Walking Through Changes to a Minibinder Against a Deinococcus Split Barrel Protein

The target is the general stress protein FMN-binding split barrel domain-containing protein from Deinococcus, and the chain shown may be only one domain of it.

Target sequence: MSKTLKDLARDMRGIDLCLFATHTAYGHIAQRPMSNNGEVEYDGNSYFFTWKDSRTVHDIEKDAKVSLGFQGKGGLFVAVEGHATVTEHRPTMQPHWTPDLDQWFEQGLETPGICMIRVEATRIAYWQKGDEGEIKP

Starting binder, an 80-residue minibinder and the first template: SRAYLIRVVKSMIGFVRLWSQIDEEEDYQAFLDYREPYARRKGFDAVAEAIAEARKEPDSRESARKLKALLERELARLEQ

Predicted starting complex, target first:
Amino acid sequence: MSKTLKDLARDMRGIDLCLFATHTAYGHIAQRPMSNNGEVEYDGNSYFFTWKDSRTVHDIEKDAKVSLGFQGKGGLFVAVEGHATVTEHRPTMQPHWTPDLDQWFEQGLETPGICMIRVEATRIAYWQKGDEGEIKP
Amino acid sequence: SRAYLIRVVKSMIGFVRLWSQIDEEEDYQAFLDYREPYARRKGFDAVAEAIAEARKEPDSRESARKLKALLERELARLEQ
């Protein structure tokens, strides 16, 4: 039975962390845990706050193709192929801010070098206990 | 506050669980380099000491596994 995007969004609620994979300047694939807001309905976009001088942002500036790996309850795995863009524009960032980000960005959106990554999914694959499928949002 | 410390510890446990599954030494060390001084500034001494203890393990995945265990012990203490 295939999931719609709405079905998947319901199953993804509460998943705050993912593995974020980038292409490095040296031809490798690097990944790291990154936090997104798992309490909003997933609509094919994921938003991450980081520093503009980070390795992640440097990699994205060279190659915007990225992958996100989410692990949910009930054996759910979600792999997102996406296109990343980076912004420092505070009005664009503000709606995606959450209070827990204060532990990383003590000056909030005024933190020097803060930026936000938007990952727009181009393909979403999922697996859960033998069920599997794909969504092209 | 105690509720805030609990949220910080839970968040860190989530991160280090994932760090224990990947081999990204540079980014893992950067994560620790940010979190240890933060914990000390906030007076979260058990968290800071857990990070310092985890740094003694040279393998990043094993270090993350050790840190996760130490943080889980602190969480249990905080929630009793």

Structures and outcomes alike are computed here: each verdict comes from a structure prediction model's scoring of the interface, not from a laboratory measurement.

The first variant is Lys42Arg, on the binder's helix 2. The change is predicted to be neutral, so the template keeps its lysine. Lys42 only grazes the target's Glu106, and Arg42 does the same. Both side chains are long and positively charged, which probably explains why so little changes. A contact between the binder's Glu24 and the target's Gln31 drops out without visible cost.

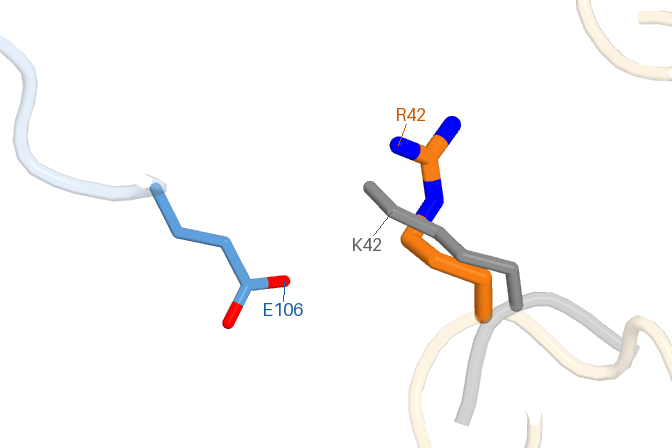
Close-up of Lys42Arg, with the old side chain gray, the new one orange and the target's Glu106 blue. These views use one predicted model apiece and draw its polar contacts as dashes; the discussion ignores those that don't recur across predictions.

Next comes Phe15His, on helix 1 of the same template. It is predicted to be deleterious and is not kept. Phe15 lies against the target's Leu17, Pro33 and Trp104; His15 still reaches Leu17 and Trp104 but loses Pro33. Histidine is smaller and more polar than phenylalanine, so it is likely a weaker partner for this greasy patch.

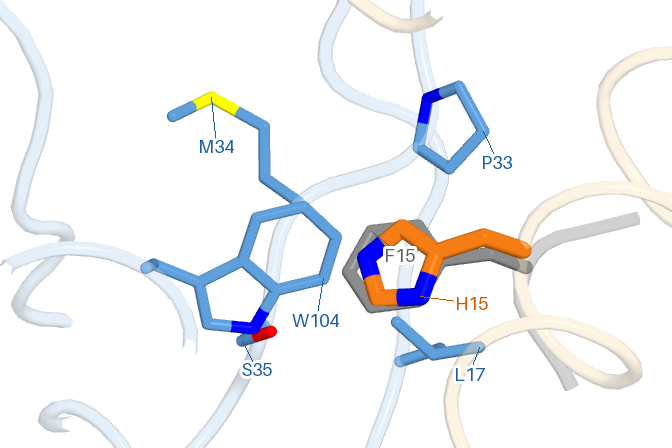
Close-up of Phe15His, with the target's Leu17, Pro33, Met34, Ser35 and Trp104.

The third variant, Tyr38Leu, alters helix 2. This change is predicted to be beneficial, and Leu38 is carried into a new template. Tyr38 touches the target's Gln103 and Glu106, whereas Leu38 keeps only Glu106, and the binder's Arg35 loses a hydrogen bond to Gln103. The contact list shrinks while the prediction improves, so the contacts do not explain the gain.

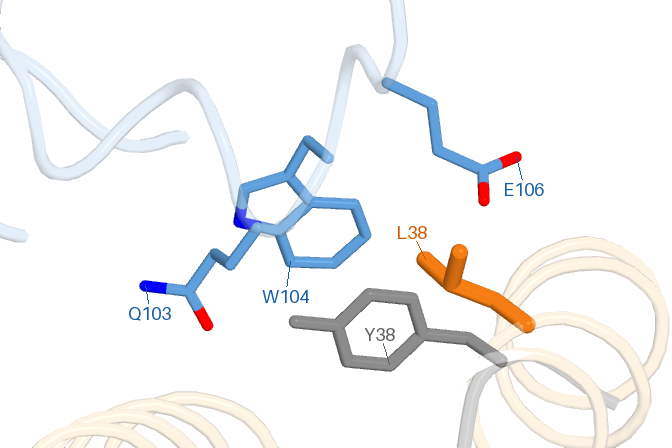
Close-up of Tyr38Leu, with the target's Gln103, Trp104 and Glu106.

On this new template, Leu18Gln places a polar side chain on helix 1. The variant is predicted to destabilize the complex, and Leu18 stays. Leu18 packs against the target's Leu17, Leu19 and Pro33, while Gln18 holds on to Pro33 alone. A likely reason is that a polar amide is a poor substitute for leucine beside two target leucines.

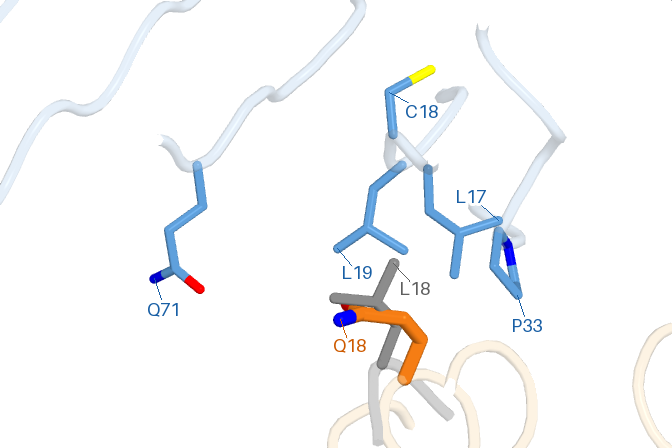
Close-up of Leu18Gln, with the target's Leu17, Cys18, Leu19, Pro33 and Gln71.

Phe31Leu swaps one hydrophobic residue for another on helix 2. The model returns a large predicted loss, and the template is unchanged. Both Phe31 and Leu31 contact the target's Trp104, so a contact list alone would miss the difference. What disappears is the aromatic ring, and the inference is that Trp104 is better matched by an aromatic partner than by a smaller aliphatic one. Nearby, Ile22 gains Pro33 and Glu24 loses Gln31.

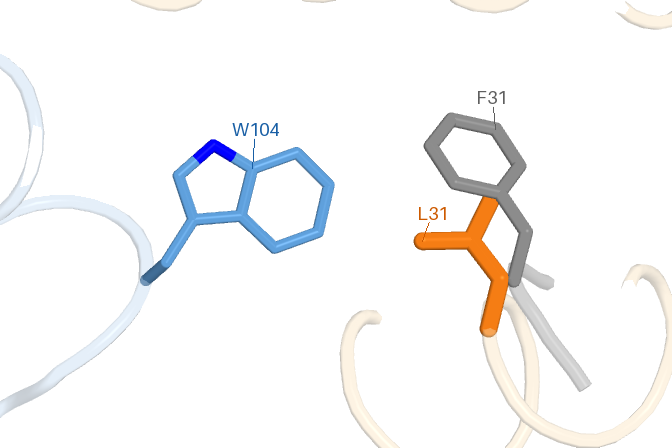
Close-up of Phe31Leu, with the target's Trp104.

Trp19Arg + Arg35Ala changes helix 1 and helix 2 together. The pair is predicted to be strongly deleterious and is dropped. In the template, Trp19 packs on the target's Arg32 and Pro33, while Arg35 lies against Trp104 and hydrogen-bonds to the backbone of Gln103. For the variant, the model cannot place either new side chain reliably. Putting a positive charge near Arg32 and trimming Arg35 to a methyl group could each hurt, but the pair does not show which matters more.

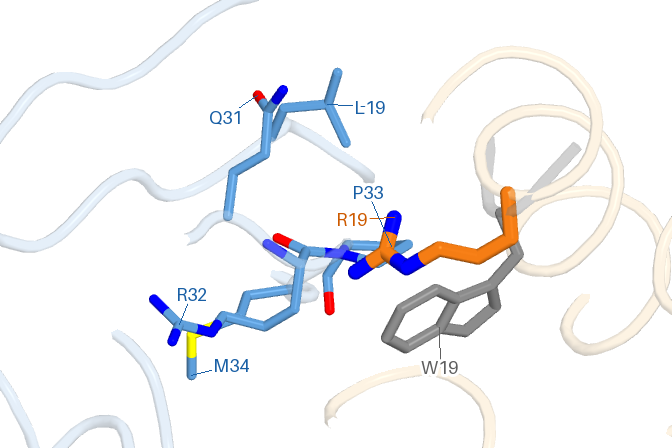
Close-up of Trp19Arg, the variant laid onto the earlier design's pose, with the target's Leu19, Gln31, Arg32, Pro33 and Met34.

Position 42 returns with Lys42Phe, which replaces a charged chain with an aromatic one. It is predicted to be neutral, and Lys42 remains. Phe42 packs on the target's Glu106, where the lysine made only slight contact. Elsewhere, Val8 reaches Gln103, Arg35 hydrogen-bonds to Gln103 and Leu38 touches Trp104. These extra contacts bring no predicted gain, a reminder that contacts are not a tally of binding strength.

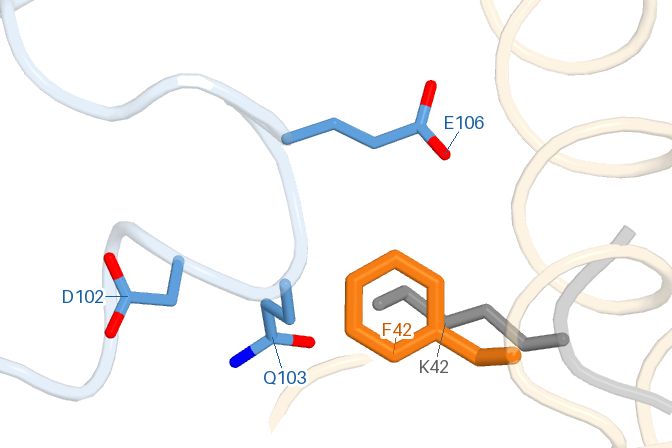
Close-up of Lys42Phe, with the target's Asp102, Gln103 and Glu106.

Leu18Phe + Glu26Gln combines a larger hydrophobic residue on helix 1 with the loss of a negative charge on helix 2. The combination is predicted to be strongly deleterious, and neither change is kept. Phe18 still packs on the target's Leu17, Leu19 and Pro33, but Gln26 loses the salt bridge that Glu26 makes with Arg55. Trp19 also loses Arg32, and Ile22 loses Gln31. The larger ring may crowd its neighbors, though this pair cannot separate that from the lost charge.

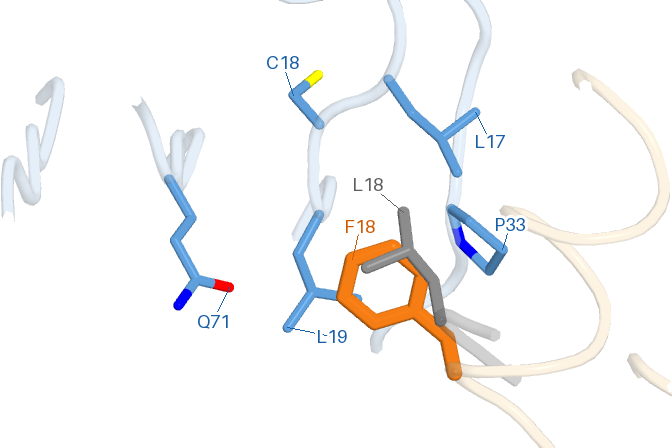
Close-up of Leu18Phe, with the target's Leu17, Cys18, Leu19, Pro33 and Gln71.

Arg35Asn + Leu38Phe changes two residues on helix 2. It carries a large predicted loss, and the template stands. Asn35 still touches the target's Trp104 but gives up the hydrogen bond to the backbone of Gln103. Phe38 contacts both Gln103 and Glu106, and Lys42 gains a salt bridge with Glu106. The shorter Asn35 may be the weak point, since the other contacts grow, but the changes were not tested apart.

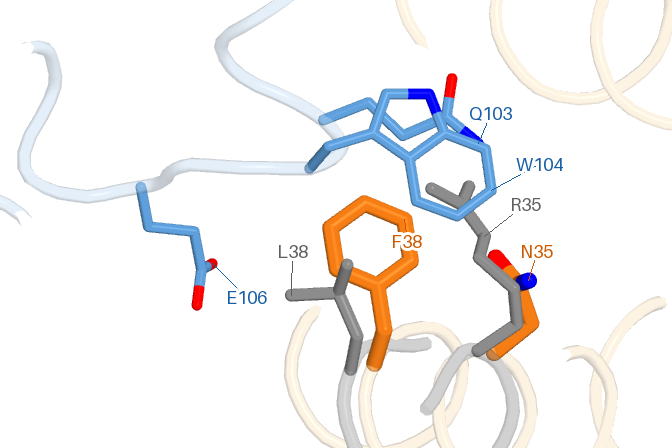
Close-up of Arg35Asn + Leu38Phe, with the target's Gln103, Trp104 and Glu106.

Phe15His is now tried again, this time on the template that carries Leu38. Once more it is predicted to be deleterious, and Phe15 stays. Here Phe15 packs on the target's Leu17, Pro33, Ser35 and Trp104. His15 keeps Leu17 and Trp104 and gains a hydrogen bond to Ser35, but loses Pro33. The new polar contact apparently does not make up for the smaller, more polar ring.

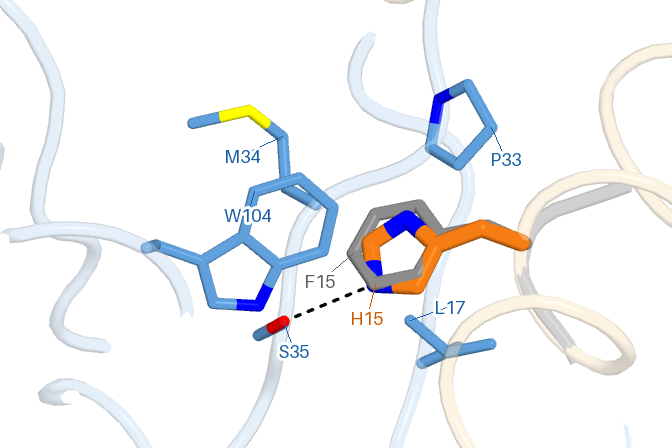
Close-up of Phe15His on the Leu38 template, with the target's Leu17, Pro33, Met34, Ser35 and Trp104.

Arg7His + Lys42Leu touches helix 1 and helix 2. Taken together, the changes are predicted to be neutral, and neither is adopted. Arg7 forms a salt bridge with the target's Asp100; His7 replaces it with a hydrogen bond and packing on the same residue. Leu42 packs on Gln103, where Lys42 had only slight contact with Glu106. Histidine can still offer Asp100 a polar partner, which may soften the loss of arginine, although opposing effects could also cancel.

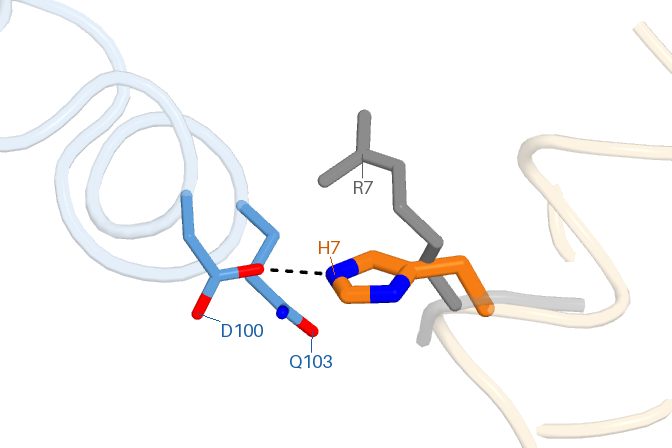
Close-up of Arg7His, with the target's Asp100 and Gln103.

Ile22Ser + Arg35Tyr alters a loop residue and a helix 2 residue. The model predicts a large loss, and the template does not move. Ile22 packs on the target's Leu19 and Gln31; Ser22 instead hydrogen-bonds to the backbone of Gln31. Tyr35 contacts Trp51 and Trp104 and bonds to the backbone of Trp104, but the arginine's link to the backbone of Gln103 is gone. Small, polar Ser22 probably covers Leu19 poorly, yet the share owed to each change is unknown.

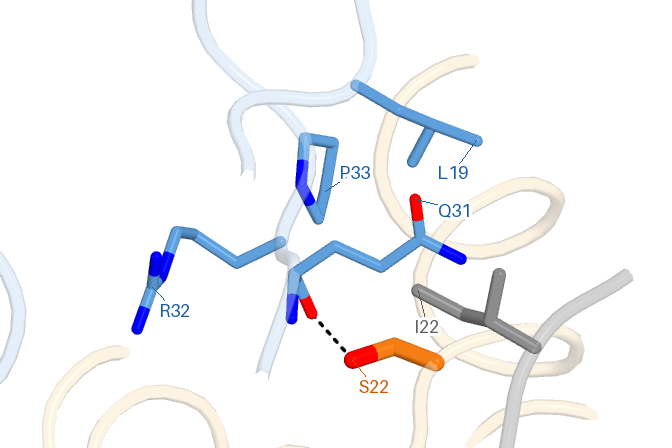
Close-up of Ile22Ser, with the target's Leu19, Gln31, Arg32 and Pro33.

Glu26Asp shortens an acidic side chain on helix 2. It is predicted to be neutral, so Glu26 remains. The salt bridge to the target's Arg55 fades to slight contact, because aspartate keeps the charge but has less reach. That the prediction holds steady suggests this salt bridge contributes little.

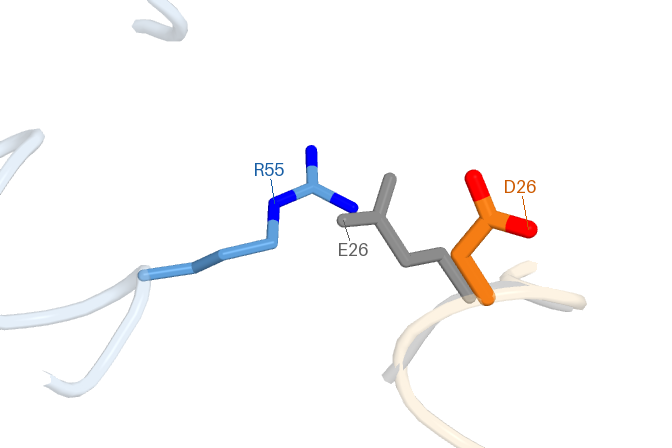
Close-up of Glu26Asp, with the target's Arg55.

Lys42Val puts a short, branched hydrophobic residue at position 42. The variant is predicted to be deleterious and is set aside. Val42 makes no lasting contact with the target, but Lys42 barely reached Glu106 to begin with. The contacts therefore explain the loss only weakly; valine's short side chain may simply leave this edge uncovered.

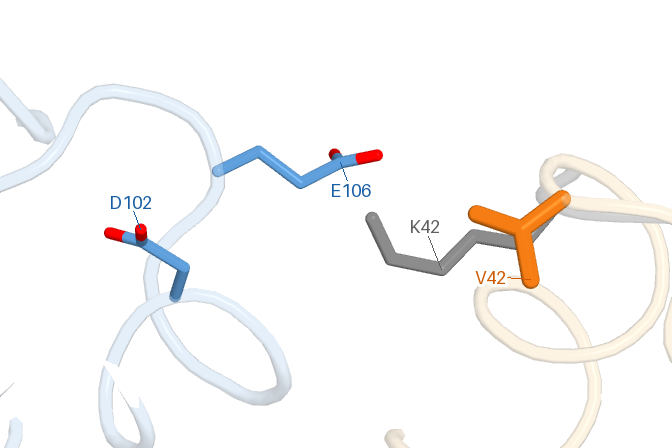
Close-up of Lys42Val, with the target's Asp102 and Glu106.

Ser11His introduces a larger side chain on helix 1. The change is predicted to be neutral, and Ser11 is retained. Ser11 hydrogen-bonds to the target's Gln103, while His11 gives that up and packs on Leu17. Val8 gains Gln103, Arg17 bonds to Gln71 and Leu18 reaches Cys18. One plausible reading is that the lost and gained contacts offset each other.

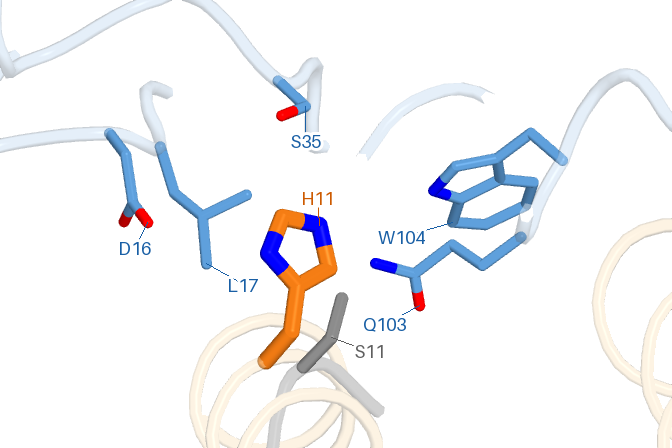
Close-up of Ser11His, with the target's Asp16, Leu17, Ser35, Gln103 and Trp104.

Asp27Tyr + Arg35Asn changes two charged residues on helix 2. It is predicted to destabilize the complex strongly, and the template is kept. Asp27 forms salt bridges with the target's Arg32 and Arg55, whereas Tyr27 packs on Ala30. Asn35 keeps Trp104 but loses the backbone of Gln103. The whole binding pose shifts, and Phe31 comes away from Trp104. Removing the negative charge facing two arginines is a likely contributor, but not an isolated one.

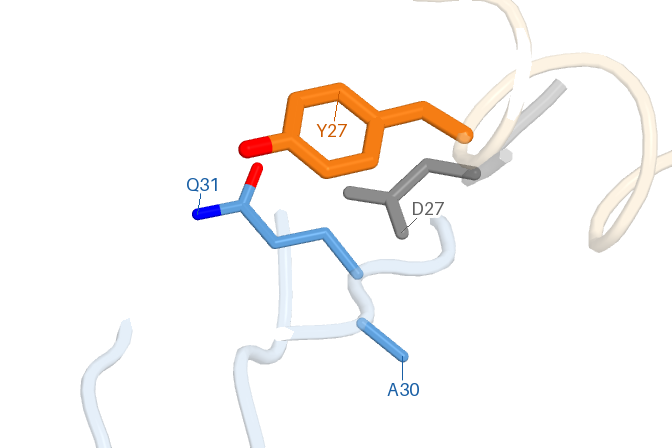
Close-up of Asp27Tyr, the old binder laid onto the new pose, with the target's Ala30 and Gln31.

Ser11Lys + Glu25Leu pairs a change on helix 1 with one on helix 2. The pair is predicted to be beneficial, and both changes enter the new template alongside Leu38. Lys11 forms a salt bridge with the target's Asp16, bonds to that residue's backbone and to Ser35, and packs on Leu17; Ser11 had only its bond to Gln103. Neither Glu25 nor Leu25 makes steady contact. Opposite charges meeting at Asp16 offer a likely reason, though Leu25's share remains untested.

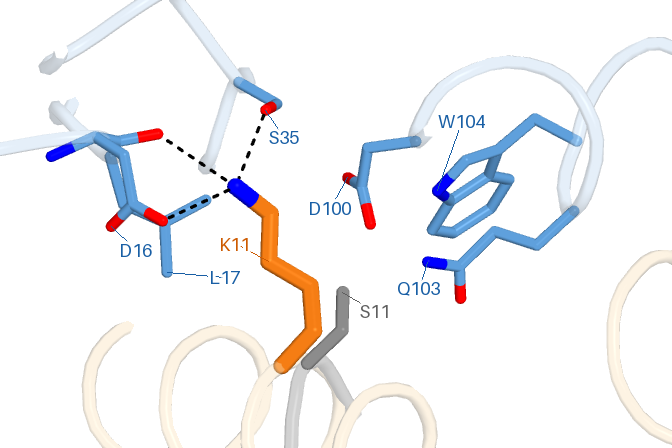
Close-up of Ser11Lys, with the target's Asp16, Leu17, Ser35, Asp100, Gln103 and Trp104.

On that template, Ala30Glu + Lys66Ile changes helix 2 and helix 4. The result is a predicted loss, and neither change is carried forward. Glu30 gains a salt bridge with the target's Arg55, and Leu25 now packs on Leu19, Gln31 and Pro33. In exchange, Lys11 loses Leu17, and Leu18 loses Cys18 and Leu19. Position 66 has no steady contact before or after. The disturbed helix 1 packing may outweigh the new salt bridge, but the pair leaves this open.

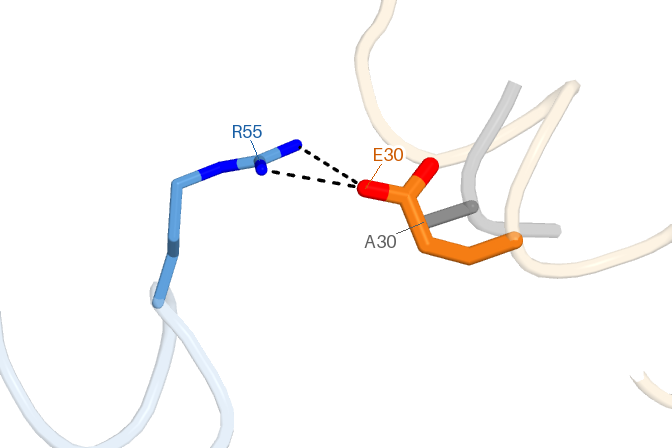
Close-up of Ala30Glu, with the target's Arg55.

The best design overall is therefore the starting binder with Tyr38Leu + Ser11Lys + Glu25Leu, and it is predicted to improve on the start.

Final design: SRAYLIRVVKKMIGFVRLWSQIDELEDYQAFLDYREPLARRKGFDAVAEAIAEARKEPDSRESARKLKALLERELARLEQ

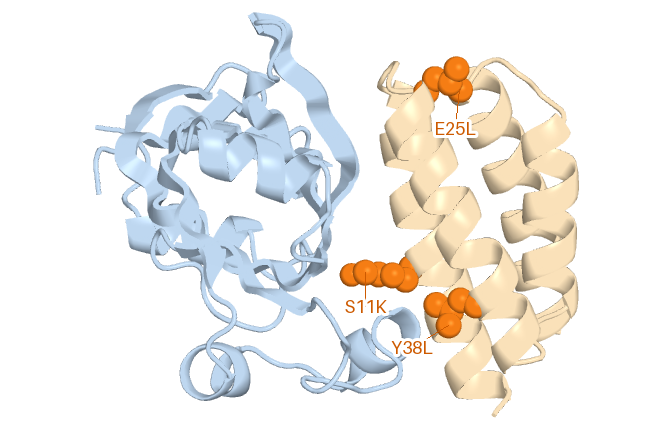
The whole final complex, target pale blue and binder pale orange, with the side chains that differ from the start as orange spheres.

Taken together, the predictions favor a binder that meets this target with a hydrophobic core and well-placed charges around it. Phe15 and Leu18 cover the target's Leu17 and Pro33, and the polar replacements tried there, His15 and Gln18, are both predicted to cost binding. Phe31 should stay aromatic against Trp104, since even leucine brings a large predicted loss. Trp19 and Ile22 look worth keeping, though each was changed only alongside Arg35.

Arg35 itself deserves caution: all four variants that replace it fare much worse, but always with a second change. Asp27, facing Arg32 and Arg55, carries similar doubt. At position 11, the predictions favor a lysine that can reach Asp16, with Leu25's part unresolved. At position 38, leucine is preferred to tyrosine for reasons the contacts do not show.

Other sites are more forgiving. Position 42 accepts arginine or phenylalanine, and leucine when paired with His7, but not valine. Glu26 can shorten to aspartate. Above all, a new contact is not a gain in itself: Glu30 wins a salt bridge in a variant that is still predicted to be worse.